# A nanobody interface with a DUF2249 domain-containing protein

## The starting design

The starting design was a 120-residue nanobody (VHH) modelled against a DUF2249 domain-containing protein from the Terrabacteria group. All structures and outcomes described here came from computational prediction, and none was measured in the laboratory.

Target sequence: MSENTQTANSSQTASAPVETLDVRTIVPMNRHTLIFQTFDALSNGAAFELVNDHDPKPLYYQFAAEMPGAFTWDYIERGPAVWRVRIGKPTKATLETESGKVG

Starting binder sequence: QVQLQESGGGLVQPGGSLRLSCAASGSLSILNMMGWYRQTPGNQRELVATIISVGLKLYADSLKGRFTISRENAENTVYLQMNSLKPEDTAIYYCKYKMIISRYYSIDYWGQGTQVTVSS

A model of the two together, with the target as the first chain:
Amino acid sequence: MSENTQTANSSQTASAPVETLDVRTIVPMNRHTLIFQTFDALSNGAAFELVNDHDPKPLYYQFAAEMPGAFTWDYIERGPAVWRVRIGKPTKATLETESGKVG
Amino acid sequence: QVQLQESGGGLVQPGGSLRLSCAASGSLSILNMMGWYRQTPGNQRELVATIISVGLKLYADSLKGRFTISRENAENTVYLQMNSLKPEDTAIYYCKYKMIISRYYSIDYWGQGTQVTVSS
Repeated sequence: MSENTQTANSSQTASAPVETLDVRTIVPMNRHTLIFQTFDALSNGAAFELVNDHDPKPLYYQFAAEMPGAFTWDYIERGPAVWRVRIGKPTKATLETESGKVG
Repeated sequence: QVQLQESGGGLVQPGGSLRLSCAASGSLSILNMMGWYRQTPGNQRELVATIISVGLKLYADSLKGRFTISRENAENTVYLQMNSLKPEDTAIYYCKYKMIISRYYSIDYWGQGTQVTVSS
């Protein structure tokens, strides 16, 4: 069953259907690399749904530390076997709060 | 080194269709993105569509539904199907191959670009 994303996604951060990035079939050492590269490739206001075999909490902390105010994070499914998180970029108006990056 | 061979551009009337193709060769990586960007004079290249090596597709919002990206992994070739073309789609379309090296490092390879002109 594929839900029509127009009703769900039009009320969410992104205005378009959200693609799924399933990393369960990817060797663990490449998972974070692919996730960050996918995020970097997003347009402002766009998102993807991460599918993982465990709670990606360490990934959240890394996003929060490195890109405060520059990402969105919404749990869709909270395990125990399958974890789904919608990860996105805020719209351009939110980027004004990103003025100082601690390097 | 990655080499990109683009084809499929040209002149088309409004409402028409074109199919661009881009074949990558050379020292290819398992983790990569291939996609299309477009550029008009005086402007930066803008994303049209990209496909990540695991199959996830990203589109510019305004082009979704009219443009479709697809990928033949065995040939490392991506296609951009452009339907319902409008004069504002006129641009140079560049294929890009992003070789993903690490979390924050990648190498971008660009094609020479192919002109798409939509006019009556």

Residues are numbered sequentially along each chain, without an antibody numbering scheme.

All three binder loops met the target. In CDR1, Leu31 lay against target Asn30, and Met33 against target Gln37 and Ala41, all helical residues. In CDR2, Ile52, Val54, Leu56 and Leu58 covered a largely nonpolar patch that included target Leu21, Ile26, Leu34, Thr38, Leu42 and Phe48. In CDR3, Ile100 rested on target Gln37, with which Ser102 formed a backbone hydrogen bond. Binder Arg103 lay along target Thr33 and Phe36 and hydrogen-bonded to Gln62, while binder Tyr104 hydrogen-bonded to target Glu66.

## CDR3 and the CDR2 patch

When the binder was edited from tyrosine 105 to phenylalanine, it was predicted to bind about as strongly as before. Both rings, in CDR3, only grazed target Gln37, so the tyrosine hydroxyl appeared to contribute little. The starting design was retained.

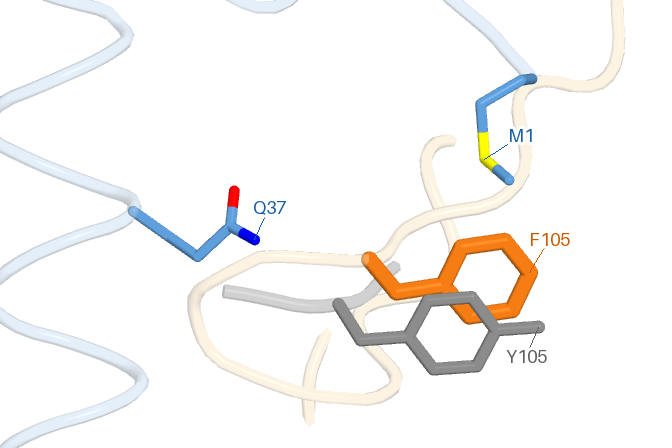
Tyrosine 105 to phenylalanine beside target Met1 and Gln37, with the old side chain in gray, the new one in orange and target residues in blue. The close-ups each come from a single predicted structure, whose polar contacts are dashed; the text follows the consensus of the predictions, so the two can differ.

With leucine 56 changed to glycine, predicted binding deteriorated relative to the starting design. This CDR2 leucine had contacted target Glu19, Thr20, Leu21, Thr38 and Phe48, whereas glycine merely brushed Thr20 and Leu21. The pose shifted, with binder Met33 and Leu58 losing target Ala41 and binder Val54 losing target Leu34. The leucine side chain probably helped to seat the whole binder, and it was kept.

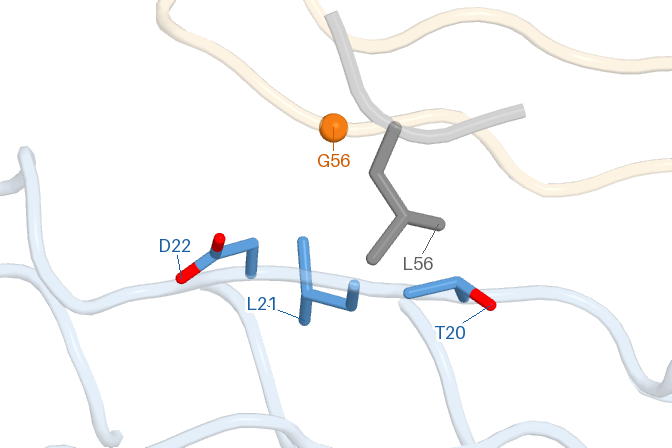
Leucine 56 to glycine near target Thr20, Leu21 and Asp22, with the old binder laid onto the new pose.

Evaluating tyrosine 104 to proline suggested much poorer binding. The tyrosine had hydrogen-bonded to target Glu66, and the variant could not be placed on the target with confidence. Proline cannot donate that bond and also constrains the backbone, either of which might have unsettled CDR3. The replacement was dropped.

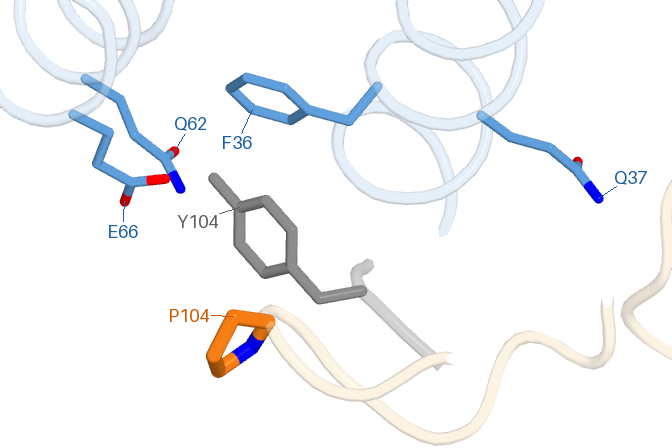
Tyrosine 104 to proline, shown with target Phe36, Gln37, Gln62 and Glu66.

A variant combining isoleucine 100 to glycine with tyrosine 105 to isoleucine was built from the starting design and was predicted to be much the weaker binder. Ile100 had rested on target Gln37 and Tyr105 had grazed it, but no reliable pose emerged afterwards. Loss of the side chain at 100 was a plausible cause, although the two effects could not be separated. Neither replacement was kept.

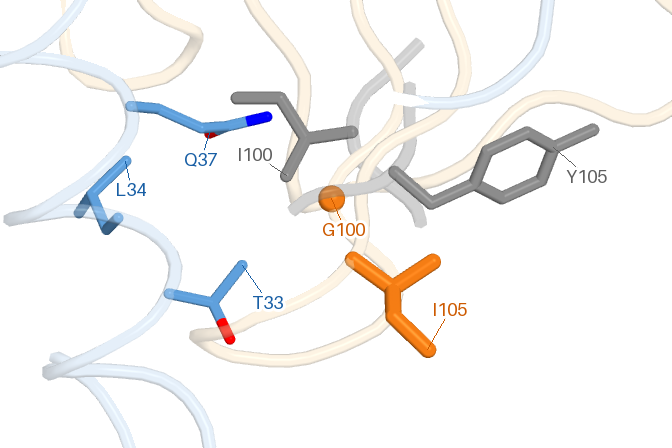
Isoleucine 100 to glycine and tyrosine 105 to isoleucine, shown with target Thr33, Leu34 and Gln37.

When the binder was edited from tyrosine 104 to lysine, it was predicted to bind more strongly. The hydrogen bond to target Glu66 became a salt bridge, although binder Arg103 lost its contact with target Thr33. A flexible, positively charged side chain probably suited the glutamate better than a neutral ring. This variant became the best design so far. In it, Arg103 also formed a salt bridge with Glu66, lay against target Phe36 and made a backbone hydrogen bond with target Gln37.

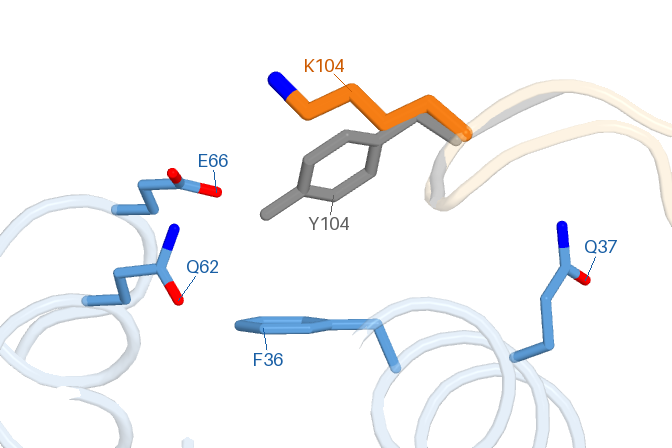
Tyrosine 104 to lysine, shown with target Phe36, Gln37, Gln62 and Glu66.

## CDR1 and CDR3 along the target helices

With methionine 33 changed to threonine and lysine 104 back to tyrosine, predicted binding deteriorated sharply relative to the best design so far. Met33 had spanned target Gln37 and Ala41, and Lys104 had paired with target Glu66, but the variant had no dependable placement. Because it differed from the starting design only at position 33, the loss of the pose pointed to the threonine, which may have been too short to lie across the helix. Both replacements were discarded.

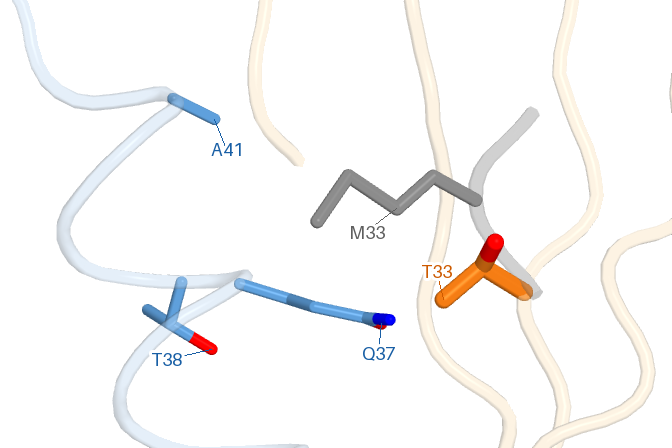
Methionine 33 to threonine, shown with target Gln37, Thr38 and Ala41.

Evaluating leucine 31 to proline together with arginine 103 to leucine suggested much poorer binding. The binder settled in a shifted pose. Pro31 met target Thr33, Leu34 and Gln37 in place of Asn30, with a backbone hydrogen bond to Gln37, and Leu103 lay against target Phe36, Phe63, Glu66 and Met67. Binder Ile52 gained contact with target Gln37, and binder Lys98 formed a salt bridge with target Asp40. However, both salt bridges to Glu66 disappeared, as did the backbone hydrogen bonds of positions 102 and 103 with Gln37. The new contacts apparently did not compensate, though neither replacement could be blamed alone. The pair was not carried forward.

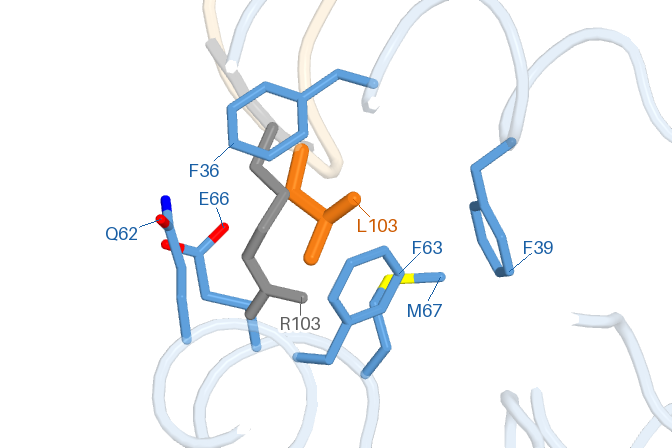
Arginine 103 to leucine among target Phe36, Phe39, Gln62, Phe63, Glu66 and Met67, with the old binder laid onto the new pose.

The variant with serine 102 to proline and arginine 103 to histidine was built from the best design so far and was predicted to bind far more weakly. Both original residues had made backbone hydrogen bonds with target Gln37, and Arg103 had also engaged target Phe36 and Glu66. No trustworthy pose was obtained. Proline lacks a backbone amide hydrogen, and histidine is shorter than arginine and usually neutral, so either could have contributed. Both were dropped.

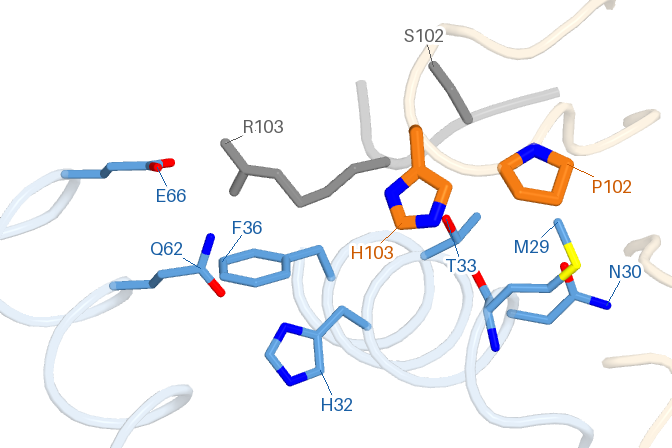
Serine 102 to proline and arginine 103 to histidine near target Thr33, Phe36, Gln62 and Glu66, with the variant laid onto the earlier design's pose.

## Positions near target Glu19, Asn30 and Gln37

When the binder was edited from glycine 55 to glutamate, it was predicted to bind much less strongly. This CDR2 glycine had only skimmed target Glu19, and the glutamate made no consistent target contact, while binder Arg103 regained target Thr33. These changes did not explain so large an effect. Repulsion from Glu19 was possible, as was a backbone conformation that required glycine. Gly55 was retained.

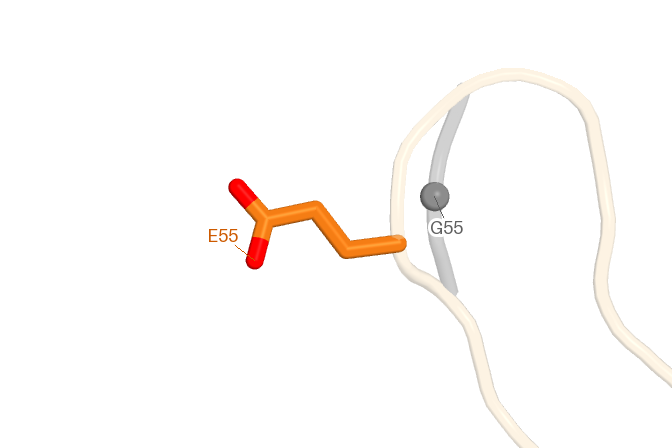
Glycine 55 to glutamate, with the old binder laid onto the new pose and no target residue close enough to be drawn.

With leucine 31 changed to threonine, predicted binding deteriorated markedly. Both residues lay against target Asn30, so the contacts did not account for the result. The larger, nonpolar leucine may have covered the helix better or supported the shape of CDR1, and it was kept.

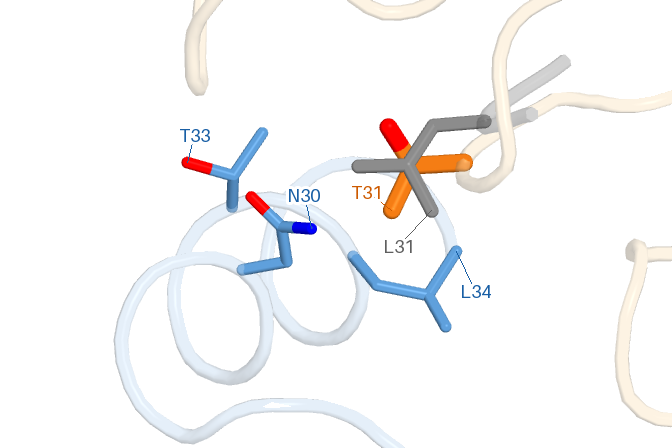
Leucine 31 to threonine, shown with target Asn30, Thr33 and Leu34.

Evaluating isoleucine 100 to leucine together with serine 102 to threonine suggested better binding. Leu100 still rested on target Gln37, and Thr102 preserved the backbone hydrogen bond with it. Binder Tyr105 gained a backbone hydrogen bond with Gln37 as binder Arg103 lost its own. These conservative changes may have adjusted the fit of CDR3 around the glutamine, but neither was examined alone. Both were carried forward in the new best design so far.

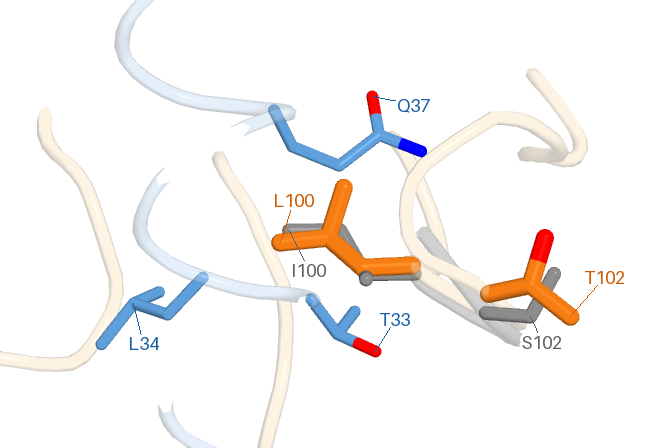
Isoleucine 100 to leucine and serine 102 to threonine, shown with target Thr33, Leu34 and Gln37.

## CDR2 and the residues around target Gln37

The leucine 58 to isoleucine variant was built from that design and was predicted to be neither clearly stronger nor weaker. Leucine had touched target Ala41 and Leu42, whereas isoleucine reached only Ala41. The Leu42 contact therefore seemed to matter little. Leu58 remained in place.

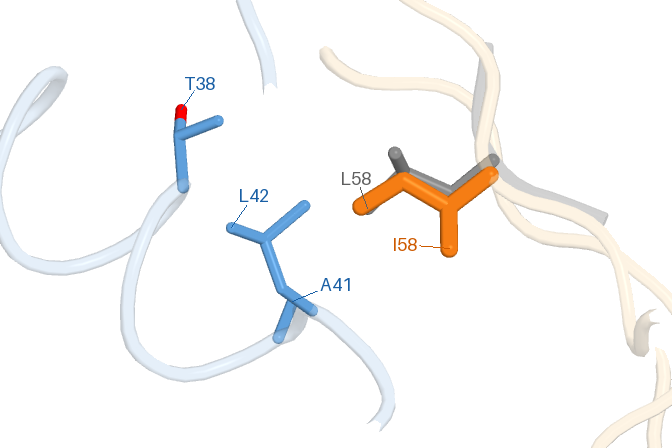
Leucine 58 to isoleucine, shown with target Thr38, Ala41 and Leu42.

When the binder was edited from valine 54 to threonine, it was predicted to bind more strongly. In the best design so far, the valine had contacted only target Ile26, while the threonine lay against target Leu21 and Leu34. The two residues are similar in shape, and no new hydrogen bond was seen, so the gain may have reflected better seating on the nonpolar patch. This variant became the best design so far.

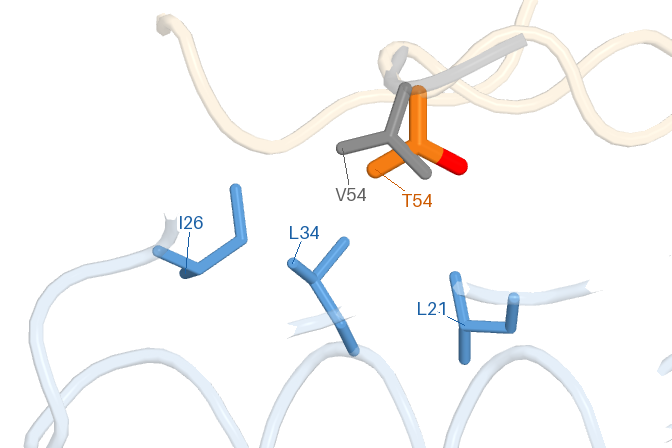
Valine 54 to threonine, shown with target Leu21, Ile26 and Leu34.

With leucine 56 changed to isoleucine, predicted binding deteriorated. Isoleucine kept target Glu19 and Leu21 and added Thr20, but lost Thr38 and Phe48. Branching closer to the backbone probably limited its reach into the patch. As with glycine, failure to reach those two residues accompanied weaker predicted binding, and leucine was retained.

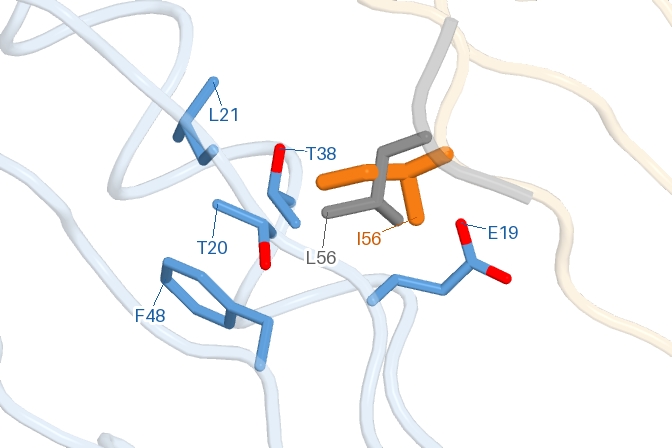
Leucine 56 to isoleucine, shown with target Glu19, Thr20, Leu21, Thr38 and Phe48.

Evaluating leucine 100 to threonine suggested much poorer binding. Leucine had rested on target Gln37, and the variant yielded no credible pose. Isoleucine and leucine had both supported a complex, unlike threonine or the earlier glycine-containing pair, which implied a need for nonpolar bulk here. The replacement was discarded.

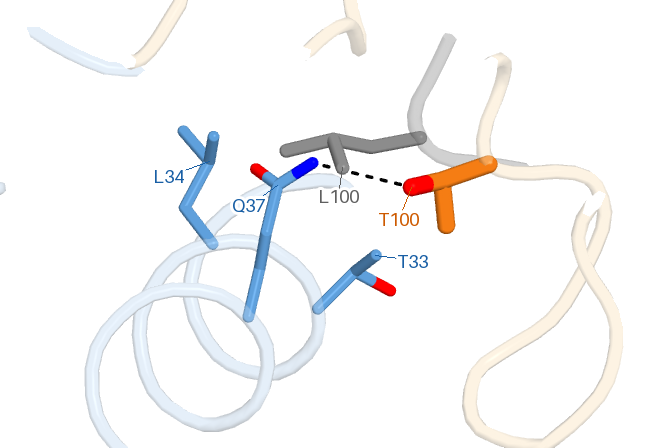
Leucine 100 to threonine, shown with target Thr33, Leu34 and Gln37.

A variant with glycine 55 to arginine and threonine 102 to isoleucine was built from the best design so far and was predicted to be much the weaker binder. Arg55, like glycine, only skimmed target Glu19, and Ile102 kept the backbone hydrogen bond with target Gln37. Binder Ile52 gained target Leu34 and binder Arg103 gained a backbone hydrogen bond with target Thr33, but binder Lys57 lost its backbone hydrogen bond with Glu19. Poor results with both charges at position 55 were consistent with a need for glycine, although Ile102 could also have been responsible. Neither replacement was kept.

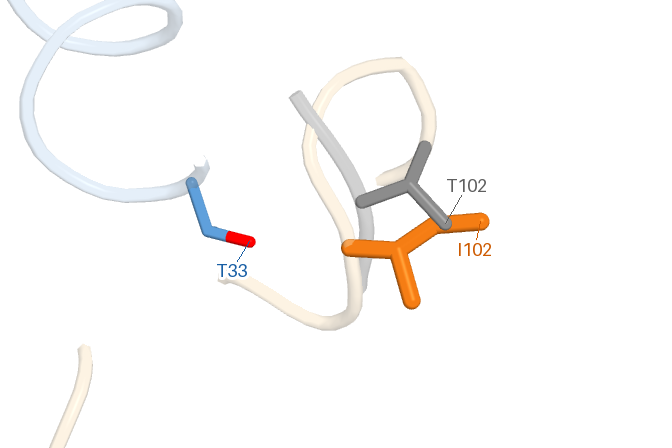
Threonine 102 to isoleucine, shown with target Thr33.

## The final design and the preferences of the target

The best design overall carried valine 54 to threonine, isoleucine 100 to leucine, serine 102 to threonine and tyrosine 104 to lysine. It was predicted to bind far better than the starting design, and its interface was modelled with confidence.

Final binder sequence: QVQLQESGGGLVQPGGSLRLSCAASGSLSILNMMGWYRQTPGNQRELVATIISTGLKLYADSLKGRFTISRENAENTVYLQMNSLKPEDTAIYYCKYKMLITRKYSIDYWGQGTQVTVSS

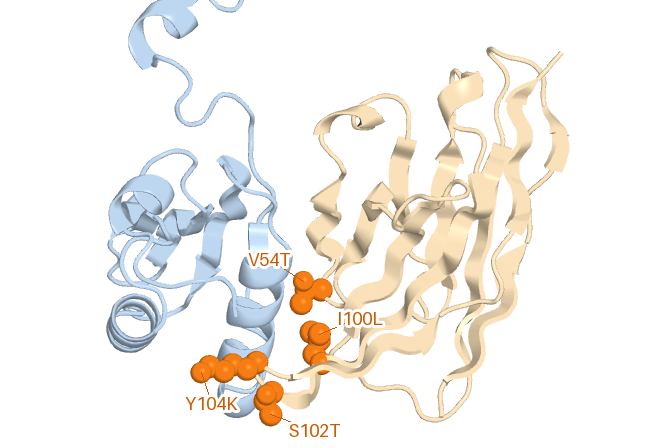
The final complex, with the target in pale blue, the binder in pale orange and side chains that differ from the start as orange spheres.

Along the target helix bearing Gln37, the predictions favored sizeable nonpolar side chains: binder Leu31 against Asn30, Thr33 and Leu34, Met33 across Gln37 and Ala41, and Leu100 on Gln37. That glutamine also formed backbone hydrogen bonds with binder Thr102 and Tyr105. At target Glu66 they favored positive charge, supplied by binder Lys104 and Arg103, with the arginine also covering target Phe36. On the nonpolar patch they favored binder Leu56 reaching target Thr38 and Phe48, Thr54 against target Leu21 and Leu34, and glycine between the two. Isoleucine at binder position 58 and phenylalanine at 105 were tolerated.

The predictions disfavored threonine at binder positions 31, 33 and 100, glycine or isoleucine at 56, and glutamate at 55. Every variant that introduced a proline, removed Arg103 or placed arginine at 55 also had much weaker predicted binding, although among these only proline 104 was examined on its own.